# Reading a minibinder's interface through its mutants

The starting design was a helical minibinder of 73 residues, modelled with its first and third helices against a DUF4982 domain-containing protein from Xylanibacter muris.

Target sequence, possibly one domain of the protein: MPEAGKGKKTPMLHLCSKRFKERIHPETEVKAYTTCKEATLFVNGKKISTQKADSMHRVTWNITLRKGSNSIRVTANGGLQEETLWVLK

Starting design: SKKKKKELAIKLKTLIKILNNLFKKIGKMKSSKIKSKLFSISNKLSKIGFKSLVLEIDKVEEEMEKEEEKALQ

The predicted pose of the binder on its target:
């Protein structure tokens, strides 16, 4: 049987750096902590990739921000979702 | 239950690893204020749950990220 990445009784997904919205360097890392096996990143509505959480419950993606607004959304199994908006000047 | 206590112990052990990695990264940085905040979080580790600890770690890592971006200007 496949082990689905569904959450436990207290499933958790947290997108980091949600308050650091004003960015000046386009190459950046999106990082999340989760009790799920994996998480999926969307930037400006487009799916970037699904990554497995490491032994520290972390998932990371390297992206390049567009000038102006960048919608950052991370999802995990069980309907877990976190969002922020980063603005590259 | 005994099973739930084992699960919590595993999660806490993982959080300690996260803190140790963050401690190493901060040790390479010059900001003593960030170091103090991380040390305070480490001292409270056994008293708070995983989600609360992650929120505190995020605050510290966010400040580190801001400092790193300033260094690139």
């Amino acid at each position: 049987m496949p082990e689905a990445g569904k959450g436990k009784k207290t499933p958790m997904l947290h997108l980091c750096s949600k308050r650091f919205k004003e960015r000046i360097h386009p190459e950046t890392e999106v990082k999340a902590y989760t009790t799920c096996k994996e998480a999926t990143l969307f930037v400006n509505g487009k799916k970037i990739s699904t990554q497995k959480a490491d032994s520290m419950h972390r998932v990371t993606w390297n992206i390049t921000l567009r000038k102006g607004s960048n919608s950052i959304r991370v999802t995990a199994n069980g309907g877990l979702q976190e969002e922020t908006l980063w603005v590259l000047k | 239950s005994k099973k739930k206590k084992k699960e919590l112990a595993i999660k806490l052990k993982t959080l300690i690893k996260i803190l140790n990695n963050l401690f190493k990264k901060i040790g390479k940085m010059k900001s003593s204020k960030i170091k103090s905040k991380l040390f305070s979080i480490s001292n409270k580790l056994s008293k708070i749950g995983f989600k609360s600890l992650v929120l505190e770690i995020d605050k510290v890592e966010e400040e580190m990220e801001k400092e790193e971006e300033k260094a690139l200007q």

Helix 1 rested on target M56 and Y33. Helix 3 ran from target M12 and H14, past Y33 and K31, to the loop spanning S17 to H25. All structures and outcomes here came from structure prediction, and none was measured in a laboratory. Each mutant was compared with the template, the best design up to that point. Substitutions always refer to the binder.

## The two contact helices

The first mutant was T14I/N21D/A71E. T14 had rested on target M56, N21 had grazed it, and A71 had no steady partner. Predicted affinity fell. None of the new residues held a contact, suggesting a looser fit around that methionine.

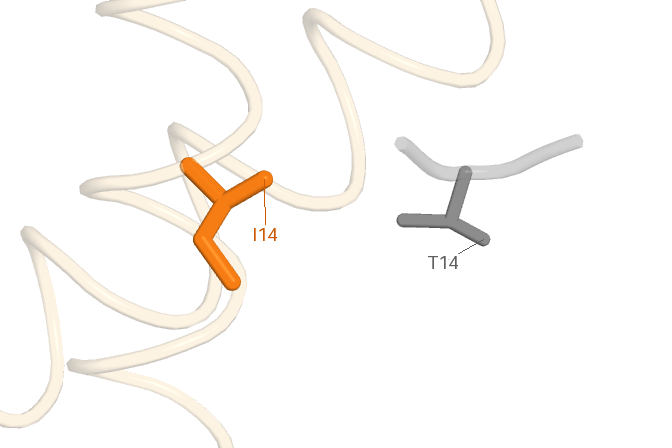
T14I, with the old binder overlaid on the new pose and no target residue near enough to draw; close-ups show old side chains gray, new ones orange and target residues blue. In every panel, a dashed line is a polar contact in that particular model; a bond that most other predictions lack is treated as absent in the text.

In I57F/E65L/L72D, I57 had brushed target Y33 and L72 had leaned on target H25, while E65 had engaged target S17, F20 and R23. This mutant was predicted to bind worse. The pose shifted, and although D72 hydrogen-bonded to target H25, L65 kept only the F20 contact. Leucine cannot replace glutamate's hydrogen bond and salt bridge, a plausible cost.

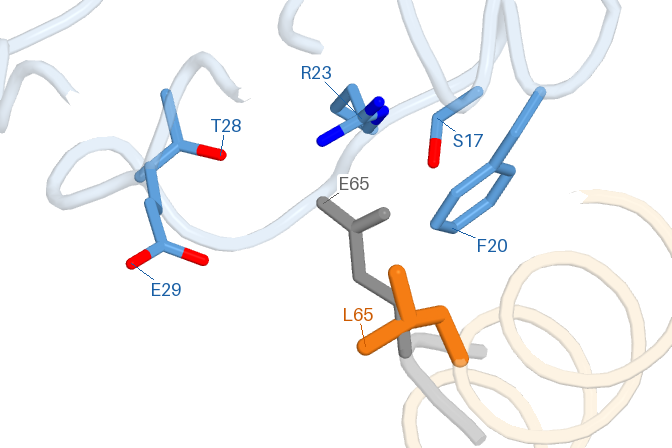
E65L beside target S17, F20, R23 and E29.

K3Y/L15R/G49S changed three residues with no steady target contact. Predicted affinity rose, and this became the template. The new side chains also stayed off the target, but binder K17 now met target S55 and binder N21 hydrogen-bonded to target R58. Any benefit was probably indirect, perhaps through the seating of helix 1.

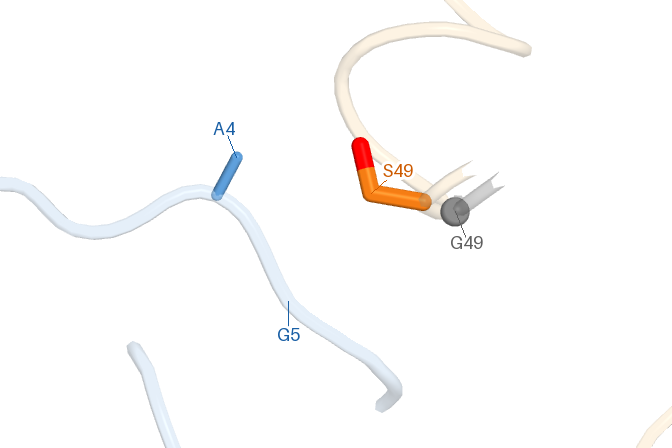
G49S near target A4 and G5.

T14I/K51Y replaced a threonine lying against target M56 and H57 and a lysine against target M12. The pair was predicted to stabilize the complex and was carried forward. The partners stayed the same, so more hydrophobic surface may have suited the two methionines. T14I had also appeared in a losing mutant, a reminder that companions and background matter.

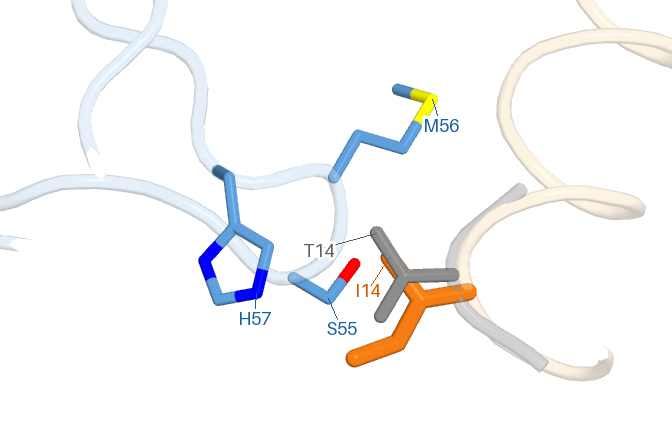
T14I beside target S55, M56 and H57.

## The target's F20 loop and M56 patch

Next came I14W/K66I/E69K. I14 had touched target M56 and H57, and K66 target F20. E69 had lain along the target's loop, hydrogen-bonding to the backbone of I24 and H25. Predicted affinity fell sharply. W14 and I66 kept their partners, but K69 lost both bonds, and helix 1 lost those to target S55 and R58. Lysine cannot accept hydrogen bonds from backbone amides, which may explain part of the drop.

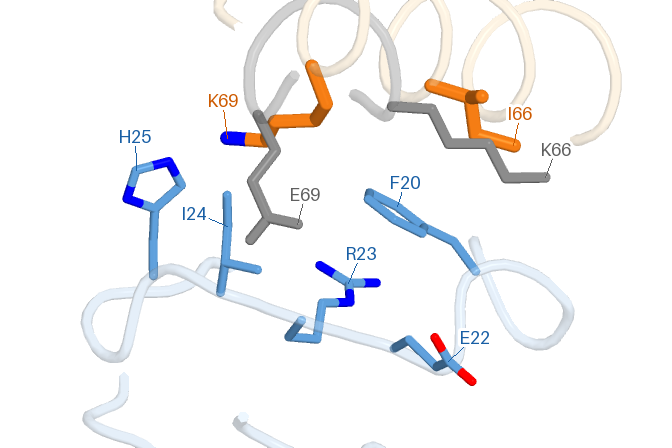
E69K and K66I against target F20, R23, I24 and H25.

I18M/E69L altered the same glutamate and an isoleucine resting on target M56. It was expected to hurt binding. M18 additionally reached target Y33, but binder I14 lost its contacts. L69 still lay on target F20 and I24 without the backbone bonds, suggesting that packing alone was insufficient there.

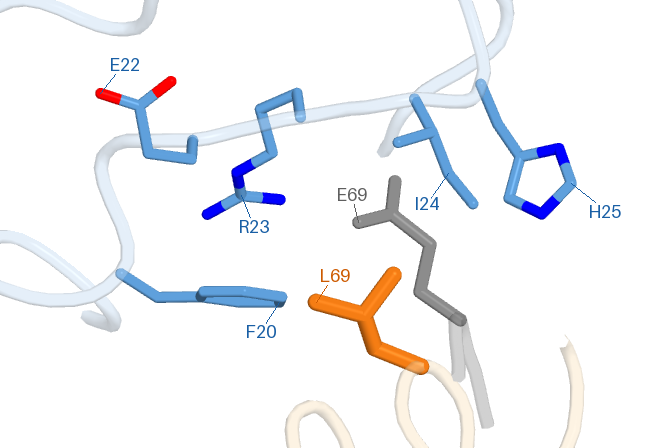
E69L against target F20, R23, I24 and H25.

E7W/E65F/E69A replaced one glutamate with no steady partner and two that hydrogen-bonded to the target's loop, at S17 and at I24 and H25. The mutant was predicted to bind far worse. The binder moved, W7 and A69 held no contacts, and F65 met only target F20. Removing both polar anchors probably released this end of helix 3.

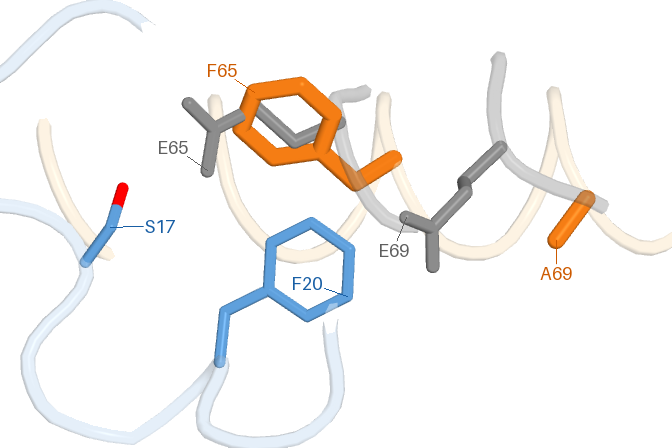
E69A and E65F near target S17 and F20, with the old binder overlaid on the new pose.

At the helix's other end, F50Y/Y51I changed F50, which had covered target M12, T35 and H57, and Y51, which had rested on target M12. Predicted affinity was essentially unchanged, and the template stayed. Y50 lay against target E3 and M12, while I51 only skimmed M12. This edge seemed tolerant, though opposing effects could have cancelled.

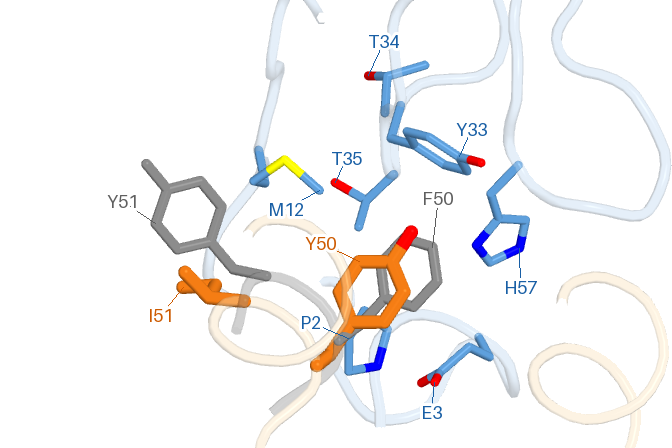
F50Y and Y51I near target E3, M12, T35 and H57.

I18S/N21E changed two residues touching target M56, with N21 also hydrogen-bonded to target R58. It was predicted to destabilize the complex severely. The pose shifted, neither new residue held a contact, and binder I14 lost its own. Serine likely offered too little nonpolar surface, and glutamate formed no salt bridge despite the arginine's opposite charge.

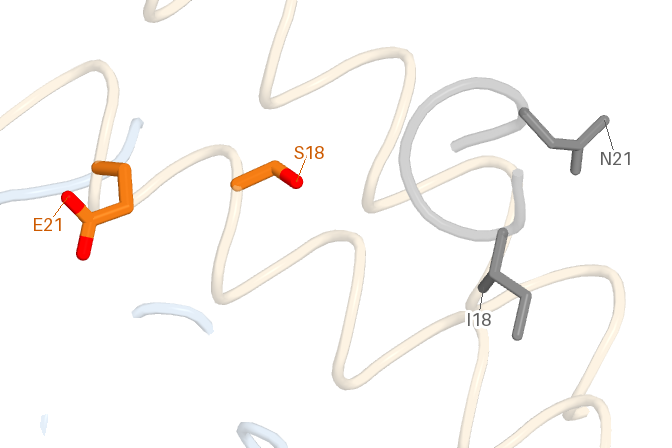
N21E and I18S, with the old binder overlaid on the new pose and no target residue near enough to draw.

## Helix 3 and the neighboring positions on helix 1

In F50N/D58N/K66Y, F50 had covered target M12, T35 and H57, and K66 had touched target F20. D58 had hydrogen-bonded to target H14 and the backbone of S17. Predicted affinity dropped steeply. The model could not place the binder reliably, so no new contacts could be read. Losing an aromatic ring and a central charge together may have been responsible.

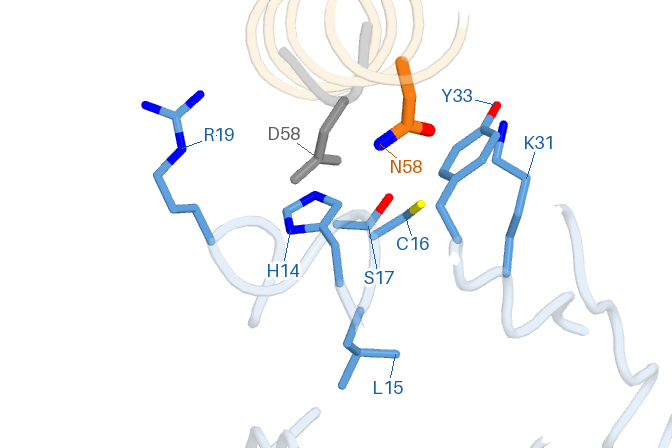
D58N near target H14, C16, S17 and K31.

K25F/L55R/E65D followed. K25 had sat near the like charges of target K31 and R58, L55 had grazed target H14, and E65 had engaged target S17 and F20. The combination was expected to hurt greatly. The pose changed, bringing binder L12 and K13 onto target M56 while I14 left it. F25 and R55 had no steady partners, and D65 kept only target F20, perhaps being too short to reach S17.

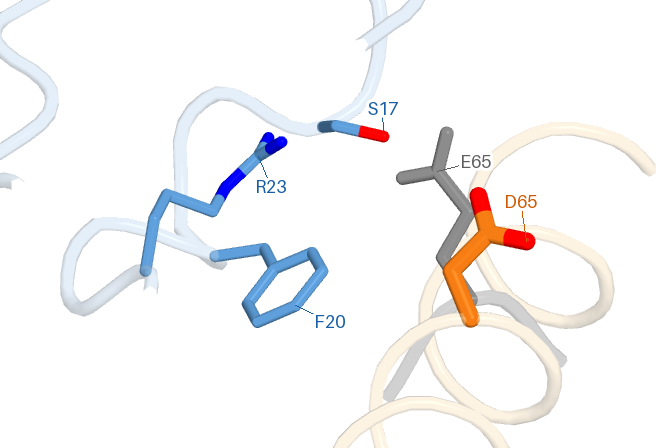
E65D beside target S17, F20 and R23.

K17R/E69L/L72F changed K17, hydrogen-bonded to target S55, along with E69 and L72, which both touched target H25. It was predicted to bind worse. R17 bonded to the backbone of target S55, but F72 lost contact and L69 again lacked the bonds to the loop. That loss, shared by every replacement of E69, was a likely contributor.

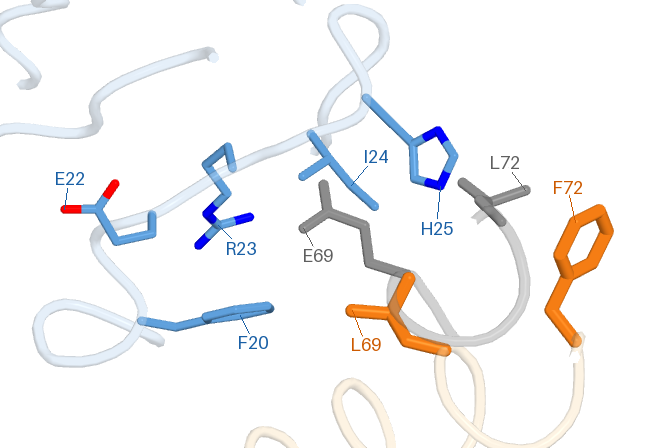
E69L and L72F near target F20, I24 and H25.

In K11D/L22I/K66R, only K66 had a steady partner, target F20. Predicted affinity rose, making this the new template. D11 met target K8, I22 stayed off the target, and binder I18 regained target Y33. R66 kept the F20 contact and hydrogen-bonded to the backbone of target R19, while binder E62 lost its backbone bonds. Arginine's reach and an acid near a lysine may both have helped, but neither was tested alone.

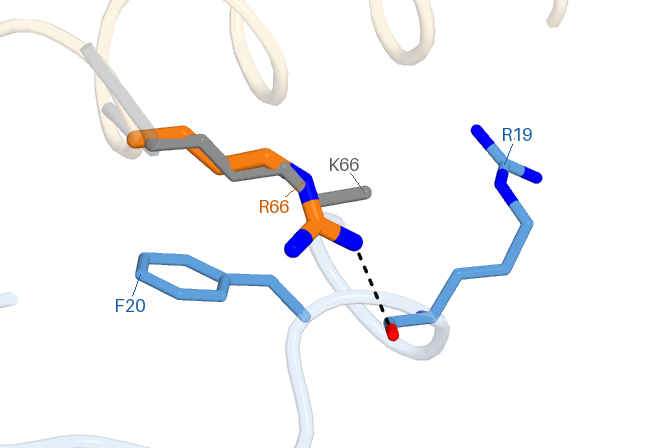
K66R beside target R19 and F20.

## Packing around the target's strands

F50I/L55H replaced residues lying on target T35 and H57, and on target H14, respectively. The pair was predicted to destabilize the complex. H55 kept its partner, but I50 merely brushed target M12. Given that tyrosine had been tolerated, position 50 may need a ring's broad surface.

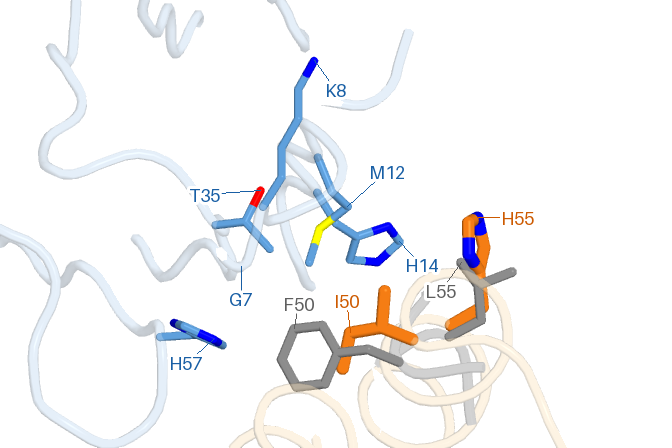
F50I and L55H near target M12, H14, T35 and H57.

In I18M/I57L/E65K, both isoleucines had rested on target Y33, with I18 also on M56, while E65 had engaged target S17, F20 and R23. Predicted affinity fell. M18 kept its partners, but L57 lost contact and binder E61 lost its hydrogen bond to target Y33. K65 formed a salt bridge with target E29, which apparently could not offset the losses.

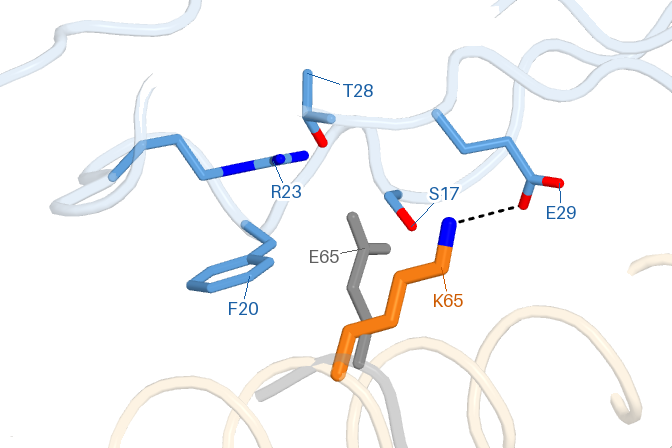
E65K beside target S17, F20, R23 and E29.

L8W/I18Y enlarged a leucine that had skimmed target K8 and the isoleucine on target Y33 and M56. It was predicted to bind much worse. W8 had no steady contact, Y18 kept only M56, and binder N21, V54 and I57 each lost an interaction. The added bulk may have wedged the surfaces apart.

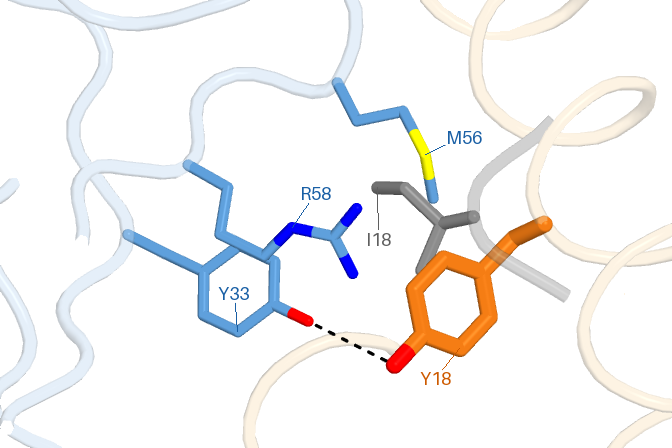
I18Y beside target Y33, M56 and R58.

## The resulting interface

The best design carried K3Y/K11D/T14I/L15R/L22I/G49S/K51Y/K66R. It had a confidently modelled interface and was predicted to bind far better than the start.

Final design: SKYKKKELAIDLKIRIKILNNIFKKIGKMKSSKIKSKLFSISNKLSKISFYSLVLEIDKVEEEMEREEEKALQ

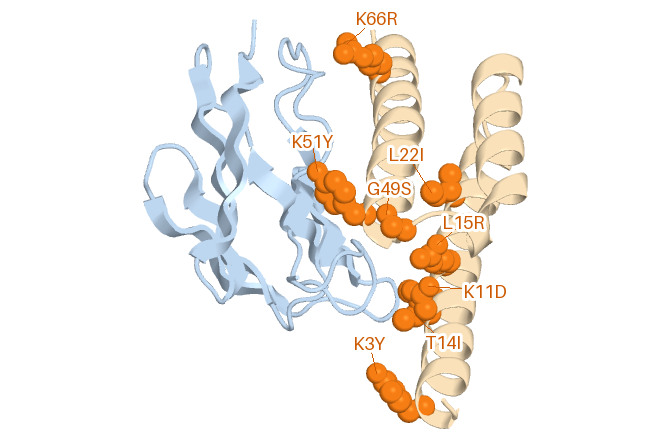
The final complex, with the target pale blue, the binder pale orange and side chains that differ from the start as orange spheres.

Substitutions were always tested in groups, so preferences at single positions remain inferences. On helix 1, the predictions favored isoleucines at 14 and 18 against target M56, with K17 and N21 hydrogen-bonding to target S55 and R58. On helix 3, they favored an aromatic residue at 50, followed by nonpolar V54, L55 and I57 over target M12, H14 and Y33.

The rest of that helix relied on acidic side chains: D58 for target H14 and S17, E61 for K31 and Y33, E62 for R19, E65 for S17 and R23, and E69 for the backbone of I24 and H25. Arginine at binder position 66 suited the same loop. The predictions argued against replacing E65 or E69, shrinking or enlarging I18, placing an acid at 21, or giving up the ring at 50.